An exposed isoleucine, flanked by leucines, a proline and a histidine along one helix, forms the centre of this site on an SRPBCC family protein from Lacticaseibacillus paracasei. The starting design is a helical minibinder of 94 residues.

Target sequence: MQDFFTNDLLIHANQNAVMAILANPRKLIEWDPEIQSISEDKHGHRFIILRTNSALNPREQMTISVKKNTVIYHSTGGRVAYDVIFSLITEENGTAVTEQVLLDSASVKGLPVKLLAPIAKHAFMINLTNLATFVERWALMEDGEAK

Starting binder: SKEELIDELAEVFKDFIENKIKKGSLKDFEEFLEEVKEIFKKFGLYDEQVKKALKKFKEQYKDALENDPKLTPEQKKSNILQLMFIFIAEYLNQ

This is the structural model for those sequences.
Amino acid sequence: MQDFFTNDLLIHANQNAVMAILANPRKLIEWDPEIQSISEDKHGHRFIILRTNSALNPREQMTISVKKNTVIYHSTGGRVAYDVIFSLITEENGTAVTEQVLLDSASVKGLPVKLLAPIAKHAFMINLTNLATFVERWALMEDGEAK
Amino acid sequence: SKEELIDELAEVFKDFIENKIKKGSLKDFEEFLEEVKEIFKKFGLYDEQVKKALKKFKEQYKDALENDPKLTPEQKKSNILQLMFIFIAEYLNQ
């Protein structure tokens, strides 16, 4: 695995709300607009993701590891294998999220990683912003329901 | 060398994405494509296949802008980034 890029964003919701969404792969369809469908394998630990249009990975398999303040998405079976590492830090006004993306160098054979990096960095930042919007709305709805 | 070509292309792509993609300007995109073309020429790698790929990329970008009164600026950026991935994949899977 090699470093590809890192994105940072402050999400205006508490860390538990951010974690609840990130740790649930079925929620990816709510904030990643490329995803057409998500299906779960027989054992409940591997997800098959089908994407719309001319996505770089039209089909991929994803597994998720959840630790105390970290969620790791591990993608295989597509044109590009990669990890996304979300690190969460509680701050006064929300949750600071670091999104680190690593590439499997073997899966990108002959592809110019240096050329792909700025493109992918911006695409992932758009999706990270979509995540923030979804979590912030979801957290407000939870608070409104309690009242 | 191919590595040097990639380094120069990466700088041009990065500059367009960071400074020009938000505007959605066809003129800025055409200038970007001319810079890409000149880099391929500089390294002696501008052939009919690259010419075809750049022409296709330009047409796809123009279609995205013209067919787009209903897309948000963010959807436009996403579509352009996907077109960049397709261009890279088509050129480099050879």
């Amino acid at each position: 695995m090699q470093d590809f890029f890192t994105n940072d964003l402050l999400i205006h919701a508490n860390q538990n709300a951010v974690m609840a969404i990130l740790a649930n792969p079925r929620k990816l369809i709510e904030w990643d607009p490329e995803i057409q469908s998500i299906s779960e394998d027989k054992h409940g630990h591997r997800f098959i993701i089908l994407r719309t249009n001319s996505a770089l990975n039209p089909r991929e398999q994803m597994t998720i590891s959840v630790k105390k303040n970290t969620v790791i998405y591990h993608s295989t079976g597509g044109r590009v294998a990669y990890d996304v590492i979300f690190s969460l830090i509680t701050e006064e006004n929300g949750t600071a999220v670091t999104e680190q993306v690593l590439l499997d160098s073997a899966s990108v054979k002959g592809l110019p990683v240096k050329l792909l990096a700025p493109i992918a960095k911006h695409a992932f930042m758009i999706n990270l912003t979509n995540l923030a919007t979804f979590v912030e709305r979801w957290a407000l709805m939870e608070d409104g329901e309690a009242k | 060398s191919k590595e040097e070509l990639i380094d120069e292309l990466a700088e041009v792509f990065k500059d367009f994405i960071e400074n020009k993609i938000k505007k959605g300007s066809l003129k800025d995109f055409e200038e970007f494509l001319e810079e890409v073309k000149e880099i391929f020429k500089k390294f002696g790698l501008y052939d009919e296949q690259v010419k075809k790929a750049l022409k296709k990329f330009k047409e796809q970008y123009k279609d995205a802008l013209e067919n787009d009164p209903k897309l948000t600026p963010e959807q436009k950026k996403s579509n352009i980034l996907q077109l960049m991935f397709i261009f890279i994949a088509e050129y480099l899977n050879q």

All structures and changes in binding are computed, and none is confirmed by measurement.

The binder's first helix lies along the target's Lys114, Leu115, Pro118, Ile119 and His122. Its fourth helix also covers Ile119 and reaches target loops bearing Glu34, Ser54 and Leu56. Each replacement is made in the current lead, the best binder so far, and judged against it.

## Variant 1: Ala10Ser

Ala10Ser has essentially no effect on predicted binding. In the first helix, alanine rests against the target's Lys114 and Leu115. Serine keeps the Leu115 contact and hydrogen bonds to the Lys114 backbone, a gain that may only repay the cost of taking its hydroxyl out of water. The starting design remains the current lead.

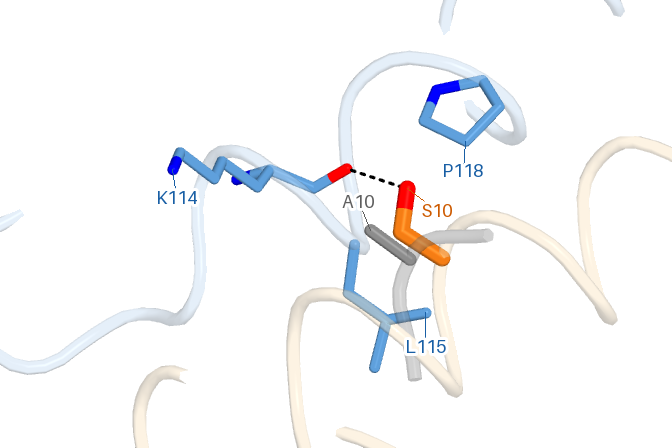
Ala10Ser beside the target's Lys114, Leu115 and Pro118, with the old side chain gray, the new one orange and target residues blue. Here and below, any dashes link polar atoms that lie close in one sampled model; the discussion ignores those that don't recur across predictions.

## Variant 2: Phe43His

It would seem that Phe43His leaves predicted affinity for the target higher. Neither side chain at this second-helix position makes lasting contact with the target, so the interface does not explain the gain. This variant becomes the current lead.

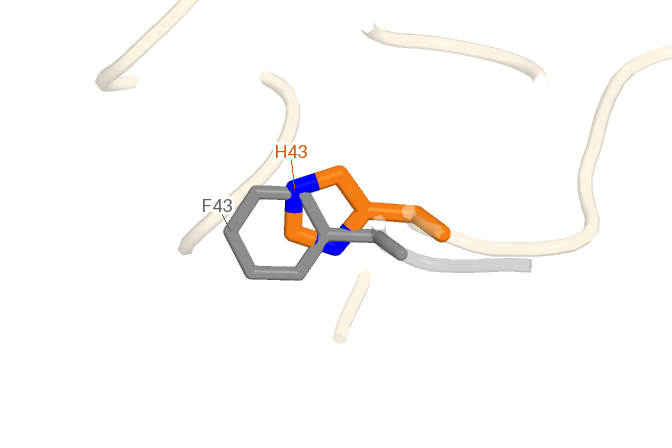
Phe43His, with no target residue near enough to draw.

## Variant 3: Leu9Ile

What Leu9Ile does, basically, is sharply reduce predicted binding. The first-helix leucine lies against the target's Leu115, whereas the isoleucine variant cannot be placed reliably on the target. Isoleucine is the same size but branches closer to the backbone, which may disturb the helix or its packing. Leucine stays.

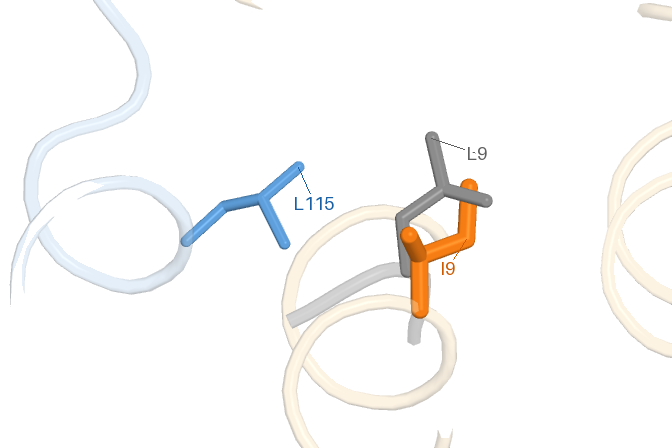
Leu9Ile next to the target's Leu115.

## Variant 4: Leu9Ile/Lys14His

If you make Leu9Ile/Lys14His in this binder, predicted binding goes far down. The original residues touch the target's Leu115 and Pro118, respectively, and the variant has no dependable bound arrangement. Since Leu9Ile alone causes a large loss, we learn little about the histidine. Neither replacement is kept.

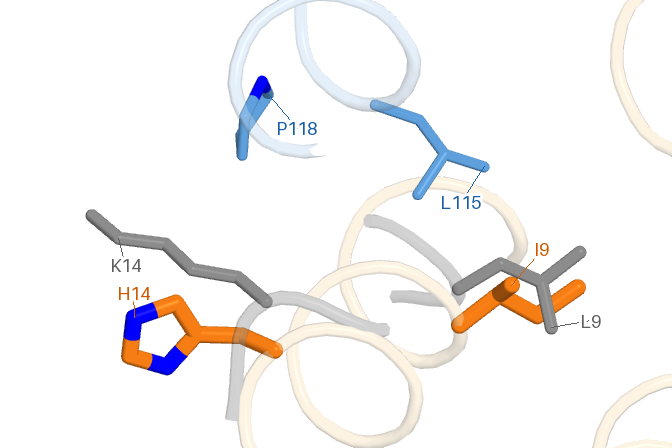
Leu9Ile/Lys14His with the target's Leu115 and Pro118.

## Variant 5: Gln82Asn

Gln82Asn makes no real difference to modelled binding. From the fourth helix, glutamine hydrogen bonds to the target's Glu34 and Ser54. Asparagine, one methylene shorter, only grazes these and the target's Ala55 and Leu56. The bonds apparently add little, perhaps because water serves equally well as a partner. The current lead keeps glutamine.

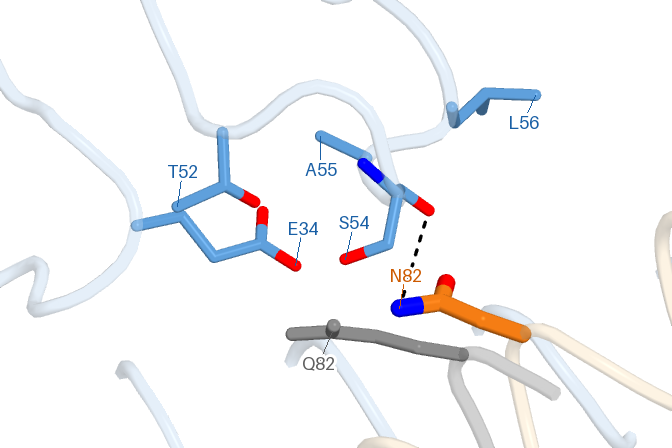
Gln82Asn among the target's Glu34, Thr52, Ser54, Ala55 and Leu56.

## Variant 6: Ala10Ser/Tyr46Phe

It would seem that Ala10Ser/Tyr46Phe leaves computed affinity lower. Serine again adds a bond to the backbone of the target's Lys114 while staying against Leu115. Binder position 46, in a loop, has no persistent target contact before or after. Because Ala10Ser is neutral in the starting design, suspicion falls on the lost tyrosine hydroxyl, though Tyr46Phe is not tested alone. The pair is dropped.

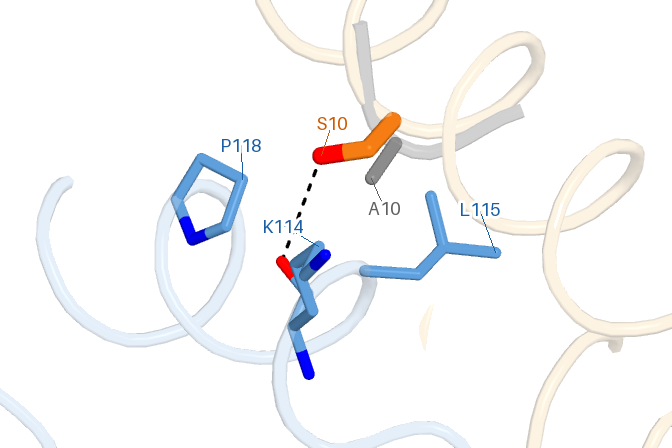
Ala10Ser near the target's Lys114, Leu115 and Pro118.

## Variant 7: Asp7His/Lys77Arg

What Asp7His/Lys77Arg does is greatly reduce expected binding. In the current lead, first-helix Asp7 forms a salt bridge with the target's Lys114, while fourth-helix Lys77 just brushes the target's Ile126. The variant yields no trustworthy complex. Losing the negative charge is a plausible cause, but the two replacements cannot be separated, and both are discarded.

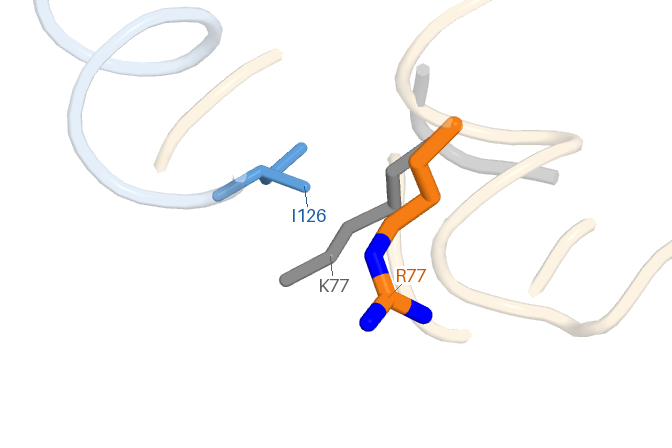
Lys77Arg beside the target's Ile126.

## Variant 8: Ala10Phe

If you make Ala10Phe, predicted binding goes down. Where alanine touches the target's Leu115, the ring also reaches Lys114 and Pro118. However, the binder's Lys14 loses its contact with Pro118, and its Gln82 loses the bond to the target's Ser54. A bulky group between closely spaced helices probably displaces other contacts. Alanine is retained.

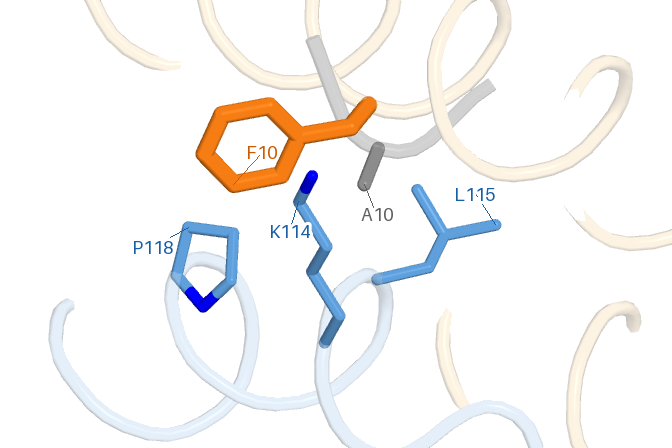
Ala10Phe with the target's Lys114, Leu115 and Pro118.

## Variant 9: Ala89Phe

Ala89Phe greatly improves predicted binding. Alanine, late in the fourth helix, scarcely reaches the target's Arg79, whereas phenylalanine settles against its Leu56, Arg79 and Leu116. The ring likely covers nonpolar surface that a methyl group leaves open. Meanwhile, the binder's Gln82 gives up its bond to the target's Glu34 and leans on Ser54. This variant, which also carries Phe43His, becomes the current lead.

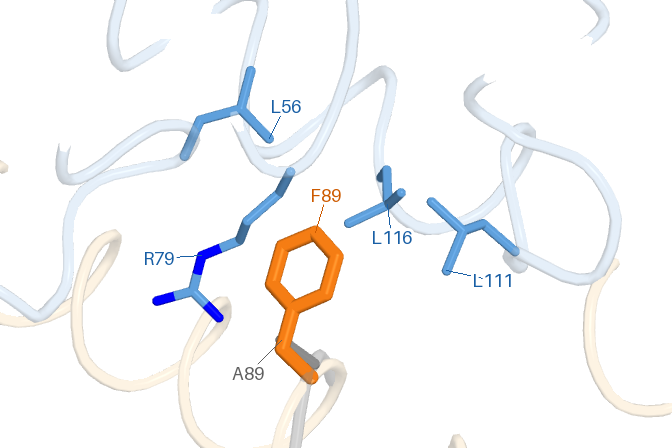
Ala89Phe among the target's Leu56, Arg79, Leu111 and Leu116.

## Variant 10: Leu9Arg/Ile17Leu

It would seem that Leu9Arg/Ile17Leu leaves modelled affinity far lower. In the first helix, Leu9 meets the target's Leu115, and Ile17 spans the target's Pro118, Ile119 and His122. With both replaced, no convincing binding mode emerges. A charge at the sensitive position 9 could be enough, although Ile17Leu may contribute. Neither is carried forward.

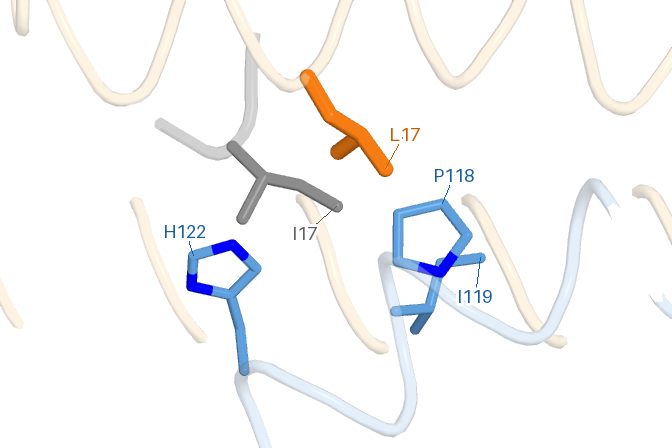
Ile17Leu by the target's Pro118, Ile119 and His122, with the variant superimposed on the earlier design's pose.

## Variant 11: Asp7Glu/Ile17Val

What Asp7Glu/Ile17Val does, basically, is reduce predicted binding. Glutamate preserves the salt bridge to the target's Lys114. The smaller valine still touches the target's His122 but no longer reaches Pro118 or Ile119. That lost nonpolar contact is the likelier cause, though the longer acid may have its own cost. The current lead is unchanged.

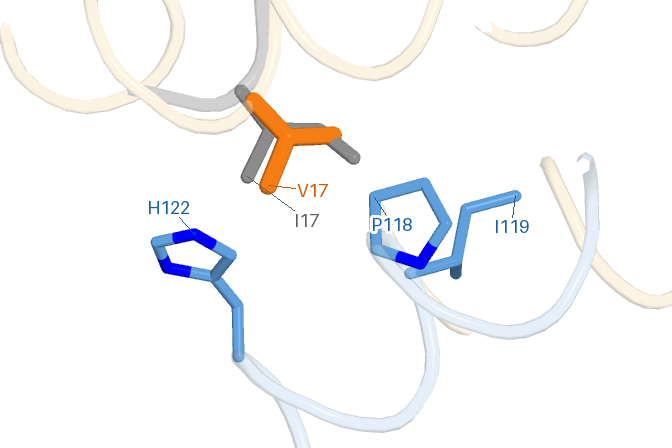
Ile17Val facing the target's Pro118, Ile119 and His122.

## Variant 12: Glu48Lys

If you make Glu48Lys, computed binding more or less stays put. Neither residue engages the target from this third-helix position, which probably explains why reversing the charge matters so little. The replacement is not adopted.

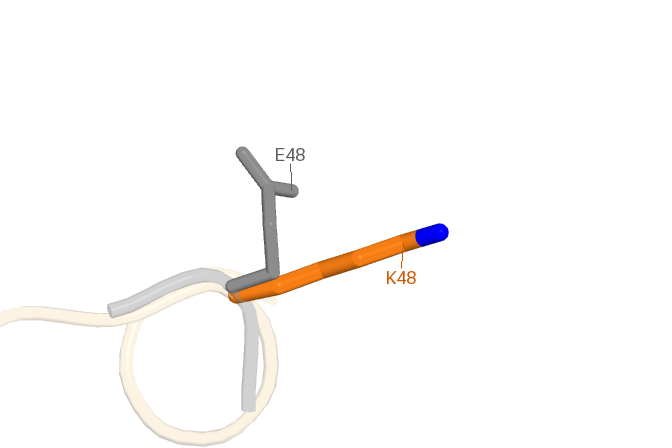
Glu48Lys, with no target residue within drawing range.

## Variant 13: Glu74Trp/Lys77Leu

Glu74Trp/Lys77Leu has no appreciable effect on predicted binding. In the current lead's fourth helix, Glu74 skims the target's Ile126, while Lys77 touches that residue and hydrogen bonds to the target's His122. Afterwards, tryptophan lies against His122 with a backbone hydrogen bond to it, and leucine holds no stable contact.

The binder also shifts. Its Ile21, Gln75 and Phe85 pick up the target's His122, Ile126 and Leu111, respectively, while its Leu9 leaves Leu115 and its Leu81 leaves His122 and Ala123. Gains and losses appear to cancel, and the current lead stands.

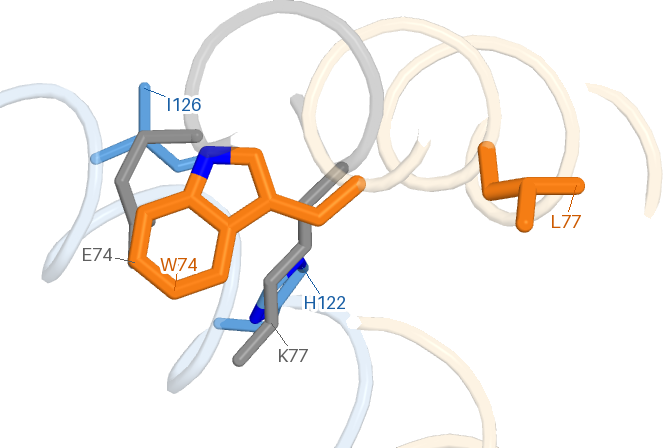
Glu74Trp/Lys77Leu with the target's His122 and Ile126, the old binder superimposed on the new pose.

## Variant 14: Asp68Asn/Met84Gly

It would seem that Asp68Asn/Met84Gly leaves predicted affinity higher. Binder position 68, in a loop, has no lasting target contact in either form. Fourth-helix Met84 rests on the target's Ile119, a contact that glycine gives up.

The binder repositions, bringing its Ile21, Gln75 and Leu83 against the target's His122, Pro33 and Ser54, respectively. Its Leu9 draws away from Leu115, and its Lys77 releases His122. Removing methionine may allow a better overall fit despite glycine's usual cost in a helix, but neither replacement can be credited alone. Both join the current lead.

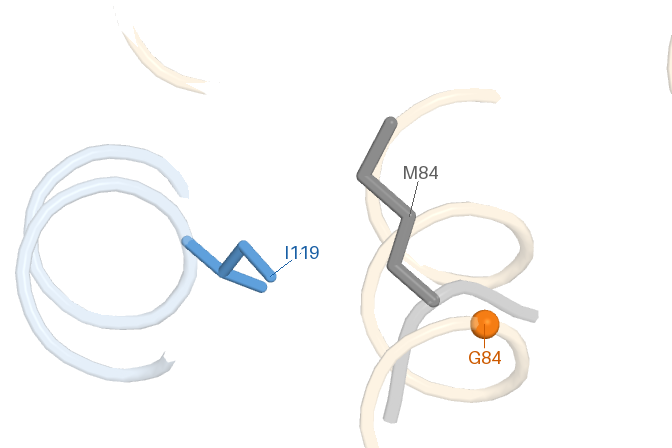
Met84Gly next to the target's Ile119.

## Variant 15: Leu9Lys

What Leu9Lys does is severely reduce modelled binding. Leucine now only grazes the target's Leu115, and lysine finds no regular partner, yet the binder moves. Its Asp7 and Ala10 lose the target's Lys114, salt bridge included, and its Phe13 loses Ile119. New contacts from binder residues Ile17, Leu65 and Asn68 to the target's Leu115, Ser54 and Thr52 apparently do not compensate.

Every variant that replaces Leu9, whether with a charged or a nonpolar residue, fares far worse. This suggests that its shape helps position the first helix within the binder. Leucine is kept.

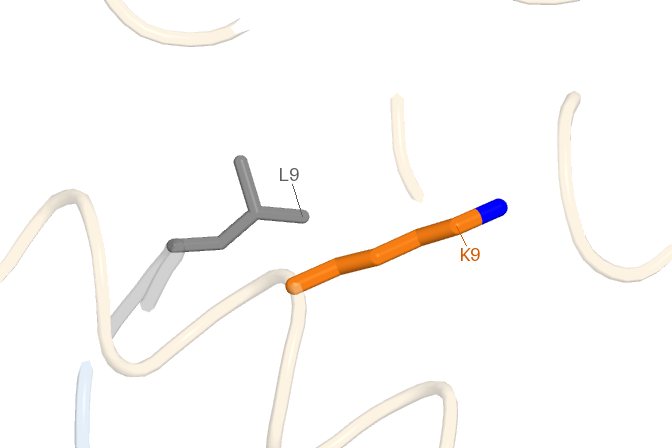
Leu9Lys, with the old binder superimposed on the new pose and no target residue near enough to draw.

## What this target wants

The best design overall is variant 14, carrying Phe43His/Asp68Asn/Met84Gly/Ala89Phe. It is predicted to bind far better than the starting design, and its interface is modelled with confidence.

Final binder: SKEELIDELAEVFKDFIENKIKKGSLKDFEEFLEEVKEIFKKHGLYDEQVKKALKKFKEQYKDALENNPKLTPEQKKSNILQLGFIFIFEYLNQ

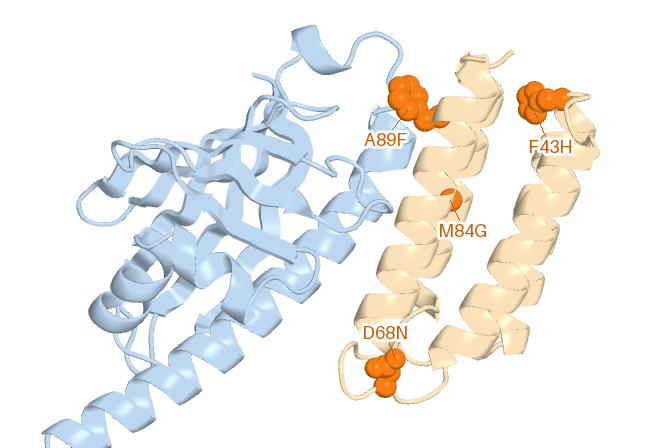
The whole final complex, with the target pale blue, the binder pale orange and side chains that differ from the start as orange spheres.

The predictions favor a nonpolar face, built from two helices, over the target's Leu115 and Ile119. On the binder's first helix, that means a small residue at position 10, Phe13 against both of those target residues, and an isoleucine at position 17 that reaches the target's Pro118, Ile119 and His122. An acid at binder position 7 complements the target's Lys114.

On the fourth helix, the predictions favor large hydrophobic side chains at positions 85 and 89. The binder's Phe85 spreads across the target's leucine-rich patch, and its Phe89, the clearest single gain, ends up against the target's Leu111 and Pro112. Around them, binder Glu90 pairs with target Arg79 and binder Gln82 bonds to target Glu34, though that bond appears dispensable. Glycine at 84 together with asparagine at 68 is also favored, as is histidine at 43, away from the interface.

The predictions argue against bulk at binder position 10 and, less certainly, against shortening Ile17, removing the charge of Asp7 or taking the hydroxyl from Tyr46. Above all, they favor leaving the binder's Leu9 alone, however light its contact with the target.